# Side Chain by Side Chain: A Nanobody on an ABC Transporter Surface

## The covered surface

The nanobody covers a patch where a loop runs into helices on ABC transporter G family member 23-like, from Euteleosteomorpha. The sequence shown may be one domain of the protein. ABC transporters use ATP to move molecules across membranes.

Target sequence: MATEAAAADDAATTGGPPEYTEMEEQLAEGRMKADEEAPPPSPGLGGSAIRCREVCRSYGELKVLNNLNLTVPQGQIYGLLGPSGCGKTTLLKCIVGTLKISRGHISVLGKPPAFPGHQVPGRMVGYMPQDLALYNEFTISDTLTFFGRIHGLSSKDTQARMDFLVDFLDLPQKSKLVRNLSGGQKRRVSLGAALLQNPQLLILDEPTVGVDPVLRAKIWQHLVEIVKTGKVSVVITTHYIEEARQANV

Starting nanobody: QVQLQESGGGLVQPGGSLTLSCAASGYTSSLITTGWFRQAPGKENEGVAAIVILIDKTTYADSVKGRFTISRDNAKDTVYLRMNSLKPEDTAIYYCASATSLPGSRDEYDYWGQGTQVTVSS

A model of the two together, with the target as the first chain:
């Protein structure tokens, strides 16, 4: 943690008990003070997609995040390495805005997370959480259609994205209920939901766990292609060394 | 805030039909799911039918499949339960409920109507 520039890429690996990731706080308001580091030289997105400054998050006496500094460049795949339970999931939830930080500052796409009207959480960010949060009574088709609708995609665009993703992710038939999917299949559906909306920022929590090497390579190549536009940034957590070497940072 | 108002209950002969209405008012754009529940005397409250508004996904209790149909009219913020081939066992107070989420149980519904009585005389 002492060498901020060199350690920023790995600072999220500080460990802690995983069950604290279940403690989510509702974020209903923006911060009283806006982040001054978000002047828009390239309005909104110039240079950094995520900036964390001295971020702390504690659950009682347990410091899960302790003065974390992190900068995720815009238009790149940024990899977070570390073993399970090291605080990566807590950091991602803070970035998305579903978990409140104890102190410090986070800027996501130019504004603090959960800032009113920012759509973080929301349609600006595709988020694949570790716990997946899928609705068991939906089919695969219901799930992807629902995510298309809440993010404002037309019926035509939703159908086209769904057809692509079902084939791309090797999903089972679309009529199959989520409750009847394997854990690996559920993960791939969740990844599909995160990709569906074509977000400006993708946050993927171990998206390729339990995925065969051929499909894993396909997924990584797709992420490389979408960041080439310079308009999409990706944060991915993984403990696979090869996947991290493919990330831009 | 959302308020729900049921209507359309009443007395009907076995084999008859009724259509219940659930009119929503207030901030209805936040609603994701609307469902119908019923409580017969001495029985627990049970789910009857539900519709996920954004995708028109409908679900039904096994006891009413093929006889009841849930539908909606977006222009009027109203959800309907068309009940056909009614049986004395369908006698109950019917409640409309709505949620701002995808509920897995009745406890996850946020707004409830007052209930409307349906009586199927034998």

Residues are numbered sequentially along each chain. Everything said here about structure and binding comes from computer prediction; nothing was measured.

On the target, the loop contributed A133, L134, Y135, N136, E137 and F138, and the helices D142, T145, F146, F147, R149 and I150. The middle of this patch is aromatic and greasy, with the charged D142 and R149 nearby. In the starting model, the binder met it mostly with nonpolar side chains: I32 from CDR1, V52, L54 and I55 from CDR2, and L102 from CDR3. K57 in CDR2 added a salt bridge to the target's D142, and the backbones of L54 and P103 hydrogen-bonded to R149 and Y135.

Each candidate below was one or two swaps made on the incumbent, the best design up to that point. The starting nanobody was the first incumbent.

## CDR2 and CDR3 over the aromatic patch

The first candidate, L54F/L102T, was a poorer predicted binder, so the starting design remained the incumbent. The binder's L54 had rested on the target's F146 and I150, its backbone hydrogen-bonded to R149, while L102 had sat against Y135, F138 and F146. The model could not place either replacement reliably. Threonine is smaller and more polar than leucine, which may have suited those aromatic residues less, but the pair does not show which swap did the harm.

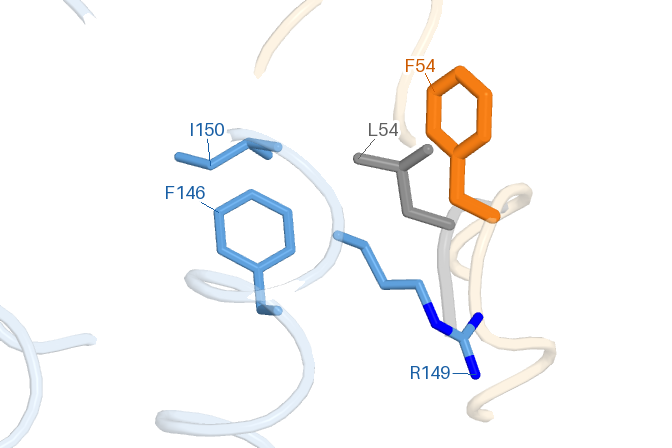
L54F, with the old side chain gray, the new one orange and the target's F146, R149 and I150 blue, the variant laid onto the earlier design's pose. Here and below, any dashes link polar atoms that lie close in one sampled model; the text goes by what most predictions agree on, which may be fewer bonds.

Next came L54K/P103Y, which was predicted to diminish binding and was not kept. L54 had the contacts just described, and P103 in CDR3 had offered a backbone hydrogen bond to the target's Y135. Neither new residue received a dependable position. Lysine's positive charge probably fitted poorly near the target's R149, which is also positive, though the tyrosine could share the blame.

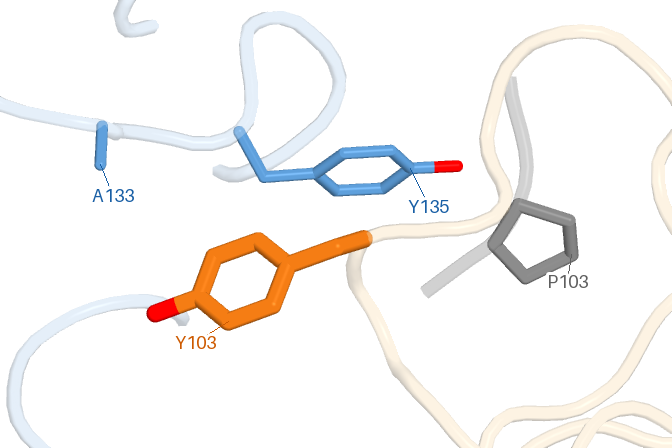
P103Y beside the target's A133 and Y135, with the variant laid onto the earlier design's pose.

With L102I, a single swap, the modelled interface deteriorated, and the incumbent stood. Leucine at 102 had touched the target's Y135, F138 and F146; the model was unsure where isoleucine would go. The two side chains are equal in size and similarly greasy, differing in where they branch, so shape probably mattered here as well as hydrophobicity.

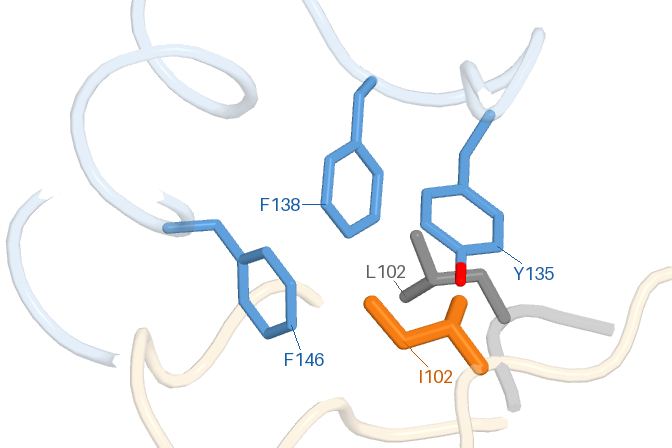
L102I facing the target's Y135, F138 and F146.

The candidate I55F was also a poorer predicted binder than the incumbent, which was retained. I55, in CDR2, had lain across the target's F138, D142, T145 and F146. Phenylalanine stayed hydrophobic but brought a bulkier, flat ring, and its placement was uncertain. A likely reading is that the space suited isoleucine's size better.

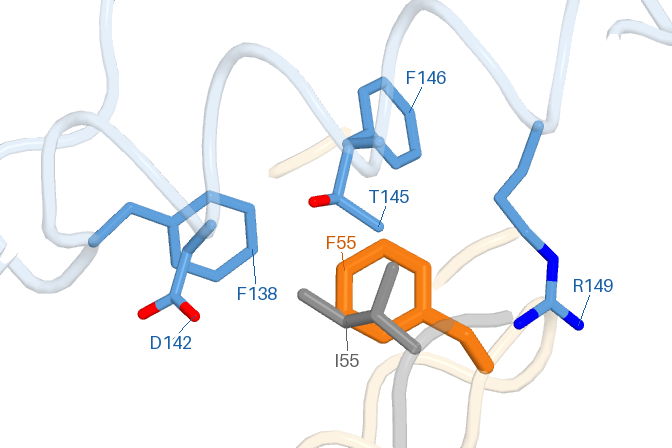
I55F near the target's F138, D142, T145, F146 and R149.

K57H/L102M was predicted to diminish binding, and neither swap was carried forward. The binder's K57 had paired its positive charge with the target's D142, and L102 had covered Y135, F138 and F146. The new pose could not be trusted at either position. Histidine is shorter than lysine and often uncharged, so a weaker attraction to D142 is plausible; the methionine's share remains unknown.

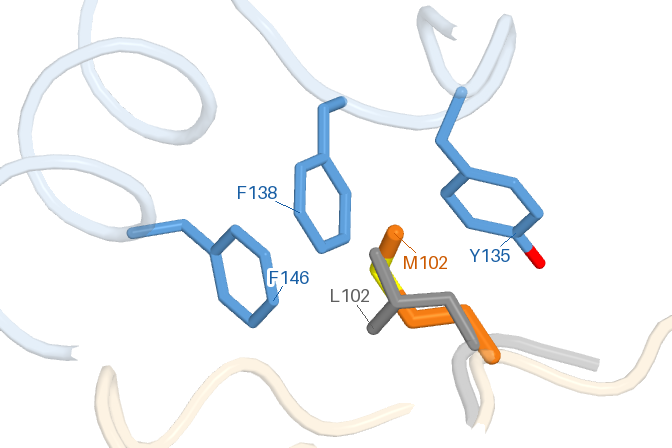
L102M against the target's Y135, F138 and F146.

In the candidate L54A/S101Q, the modelled interface deteriorated, leaving the incumbent in place. L54 had touched F146 and I150 on the target and hydrogen-bonded to R149 through its backbone, whereas S101 in CDR3 had no lasting contact. Both replacements were poorly resolved in the model. Alanine offers less greasy surface than leucine, but the contacts cannot separate its effect from that of the glutamine.

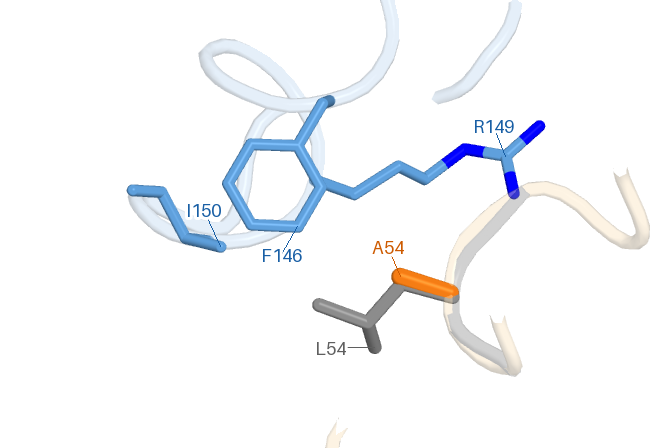
L54A near the target's F146, R149 and I150, with the variant laid onto the earlier design's pose.

## Around the edges of the loops

I53T/R106L left predicted binding essentially unchanged, and the incumbent was kept. I53 in CDR2 and R106 in CDR3 had made no steady contact with the target, and neither did their replacements. That absence of contact probably explains the flat result, even though one swap added polarity and the other removed a charge.

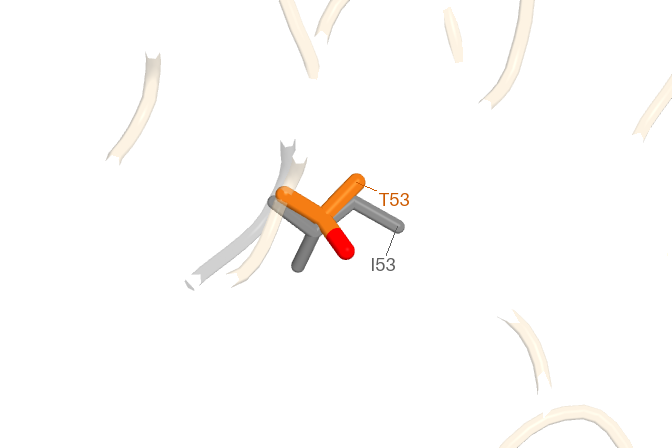
I53T, with no target residue close enough to be drawn.

K57Y, tried alone, was a poorer predicted binder, and the incumbent held. The binder's K57 had rested on the target's D142 and formed a salt bridge with it. Tyrosine is large enough to make contacts but carries no positive charge to answer that aspartate, which is the likeliest reason for the decline. The model gave no firm position for the new ring.

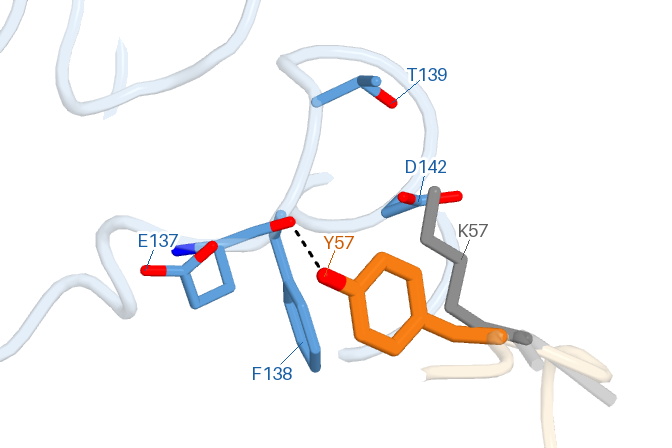
K57Y near the target's E137, F138, T139 and D142.

I32Q/L102D was predicted to diminish binding, so the starting design was still the incumbent. I32 in CDR1 had leaned on the target's F146, and L102 had met Y135, F138 and F146. The swaps put a polar amide and a negative charge where greasy side chains had faced aromatic ones, a probable mismatch. Neither was placed with confidence, and their effects cannot be told apart.

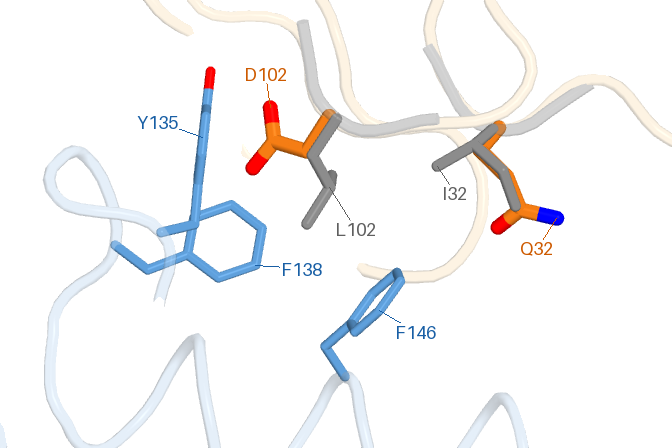
L102D and I32Q near the target's Y135, F138 and F146, with the variant laid onto the earlier design's pose.

## The tip of CDR3

The single swap G104N was predicted to boost binding by a large margin, and it became the new incumbent. G104 had no steady contact with the target. The asparagine's side chain hydrogen-bonded to the backbone of the target's L134 and N136 and rested against Y135 and N136. Elsewhere, the binder's I55 reached R149 and T59 reached E137, while P103 lost its backbone hydrogen bond to Y135. Asparagine's polar amide suits exposed backbone, so these new bonds probably outweighed the lost one.

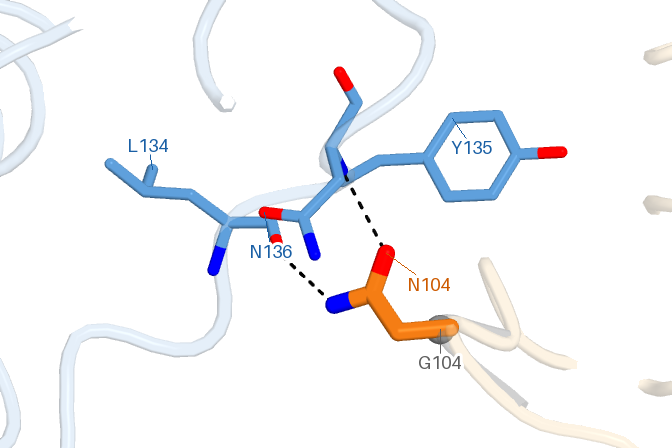
G104N beside the target's L134, Y135 and N136, with the old binder laid onto the new pose.

## CDR1 and its neighbors

On that new incumbent, T34M/P103A was a far poorer predicted binder and was dropped. T34 in CDR1 had no steady target contact, nor did M34, and position 103 only grazed the target's Y135 before and after. The visible changes lay elsewhere: N104 lost its hydrogen bonds to the backbone of L134 and N136, and I55 lost R149, while the backbone of L102 gained a bond to Y135. The loss of N104's bonds fits the drop, though which swap caused it is unclear.

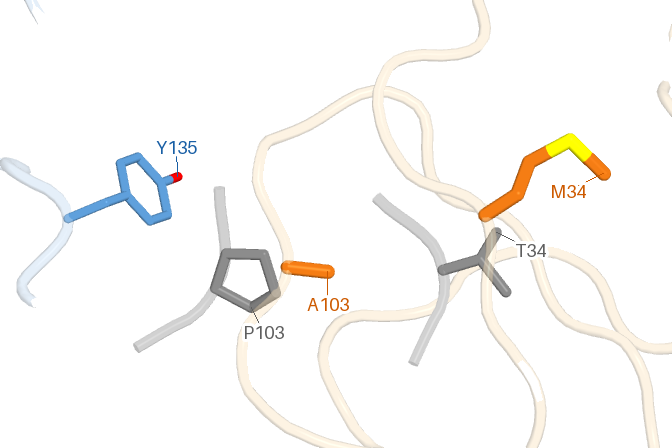
P103A and T34M, with the target's Y135.

I55K/L102I made the modelled interface deteriorate greatly, and the G104N design stayed the incumbent. I55 had covered the target's F138, D142, T145, F146 and R149, and L102 had covered Y135, F138 and F146. Both new positions were uncertain. A charged lysine was probably a poor partner for the phenylalanines, and L102I had already lowered predicted binding by itself in the starting design.

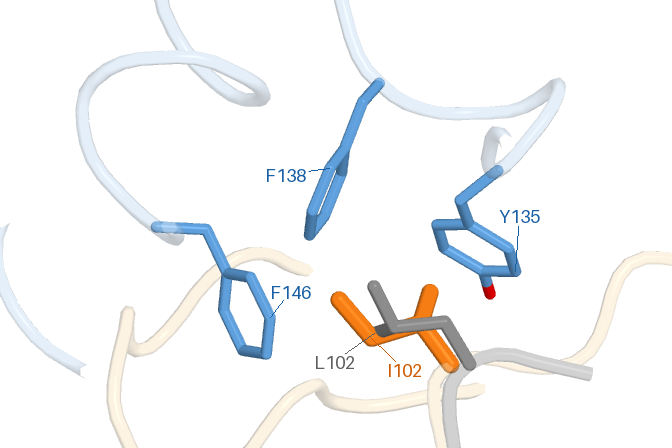
L102I against the target's Y135, F138 and F146, with the variant laid onto the earlier design's pose.

The candidate V52S/P103G was predicted to diminish binding severely, so it too was set aside. V52 in CDR2 had packed against the target's Y135, F138 and F146, while P103 had only a marginal contact with Y135. No reliable pose emerged for either replacement. Serine is smaller and more polar than valine, a likely handicap beside those aromatic rings, but glycine's added backbone freedom may also have contributed.

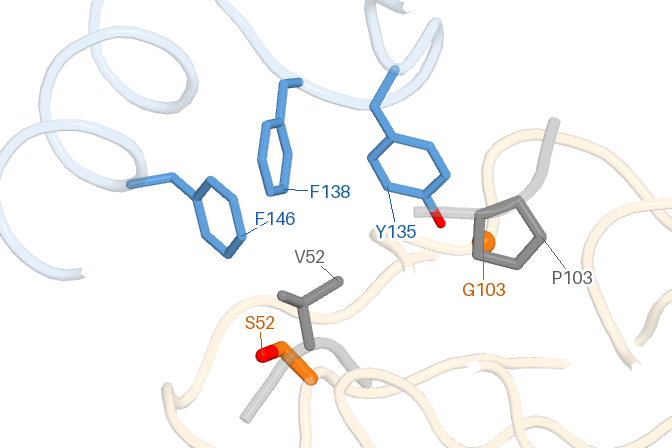
V52S and P103G near the target's Y135, F138 and F146, with the variant laid onto the earlier design's pose.

L54A/D56G was a poorer predicted binder than the incumbent, which did not change. The alanine gave up L54's contact with the target's I150 but kept F146 and the backbone hydrogen bond to R149. D56 in CDR2 had no steady contact, and neither did G56. The contacts do not settle which swap was responsible.

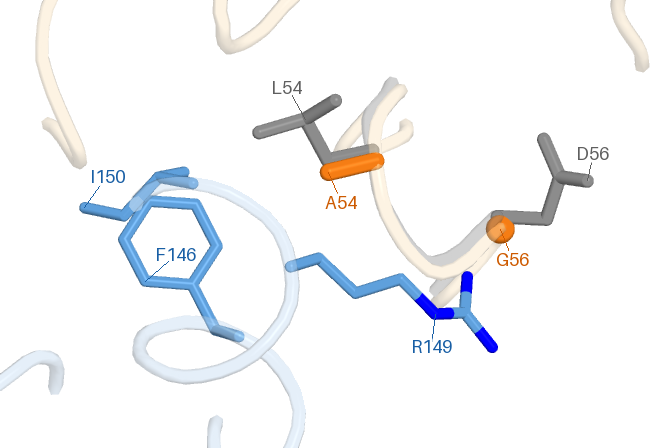
L54A and D56G, with the target's F146, R149 and I150.

With T33M/P103A, the modelled interface improved, and the pair joined G104N in a new incumbent. T33 in CDR1 had made no steady contact, whereas M33 rested on the target's Y135. Position 103 still met Y135 only marginally. Methionine's longer, greasier side chain probably suited the aromatic ring, though P103A was not tested separately.

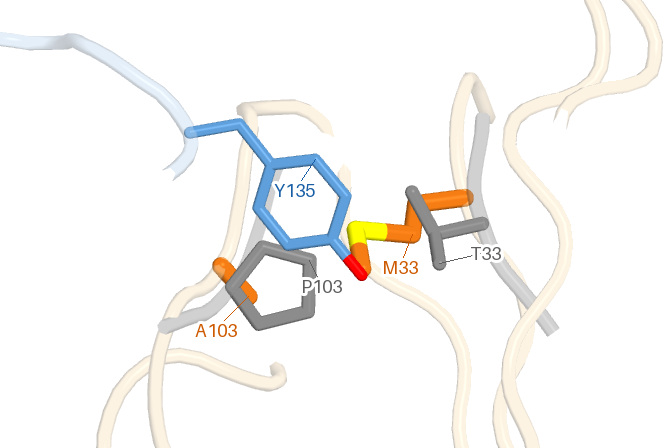
T33M and P103A near the target's Y135.

T34M/L54A was predicted to boost binding over that incumbent, and both swaps were carried forward. M34, like T34, made no steady contact with the target. A54 lost I150 but retained F146 and its backbone bond to R149. These contacts do not explain the gain.

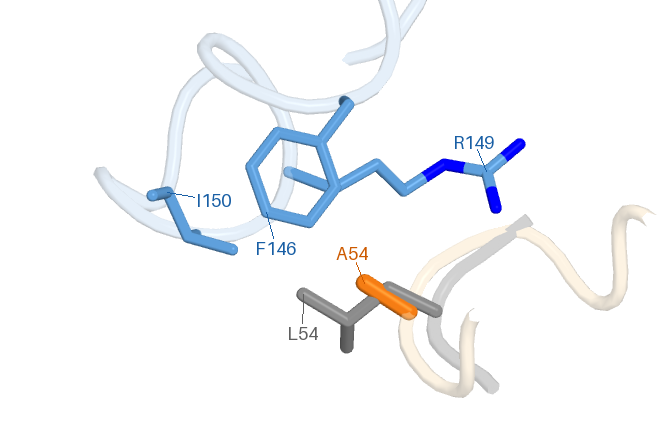
L54A near the target's F146, R149 and I150.

This last candidate was the best design overall, combining G104N, T33M/P103A and T34M/L54A. It was a far better predicted binder than the starting nanobody, with a confidently modelled interface.

Final nanobody: QVQLQESGGGLVQPGGSLTLSCAASGYTSSLIMMGWFRQAPGKENEGVAAIVIAIDKTTYADSVKGRFTISRDNAKDTVYLRMNSLKPEDTAIYYCASATSLANSRDEYDYWGQGTQVTVSS

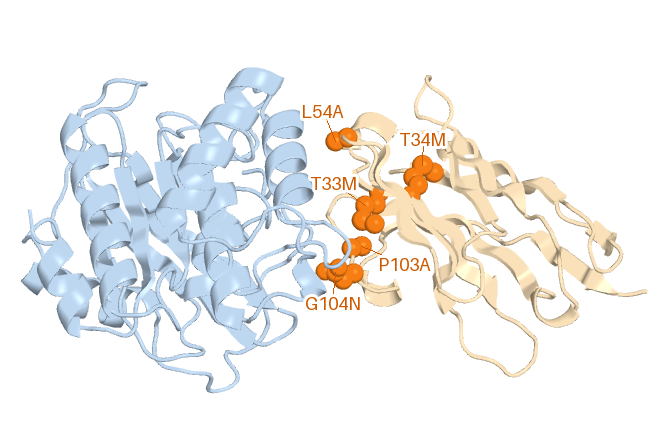
The whole final complex, with the target pale blue, the binder pale orange and the side chains that differ from the start shown as orange spheres.

## What this surface wants from a binder

The predictions favored a greasy core on the binder facing the target's Y135, F138 and F146. Leucine at 102 and isoleucine at 55 are the best supported choices: L102I and I55F each lowered predicted binding alone, so hydrophobicity without the right shape was not enough. I32 and V52 also belonged to this core. Polar replacements there accompanied declines, but always alongside another swap.

At 57, the predictions favored lysine, whose positive charge answers the target's D142; tyrosine alone did worse. At 104, they favored a side chain able to hydrogen-bond to the backbone of the target's L134 and N136. Asparagine did this, and its benefit was isolated. T59, never varied, finished with a hydrogen bond to Y135 and contact with E137.

Other lessons depend on context. Methionine at 33 reached Y135 in an improved design, but P103A came with it. L54A appeared in both poorer and better candidates, as did T34M and P103A, so none earns a verdict of its own. Position 54 may tolerate a small side chain while its backbone still bonds to R149.

The predictions advise against disturbing the shape of the greasy core, removing the charge at 57, or accepting a change that costs N104 its backbone hydrogen bonds. Swaps at positions without target contact, such as I53T/R106L, may change little, but T34M/P103A shows that modest local changes can accompany large losses elsewhere.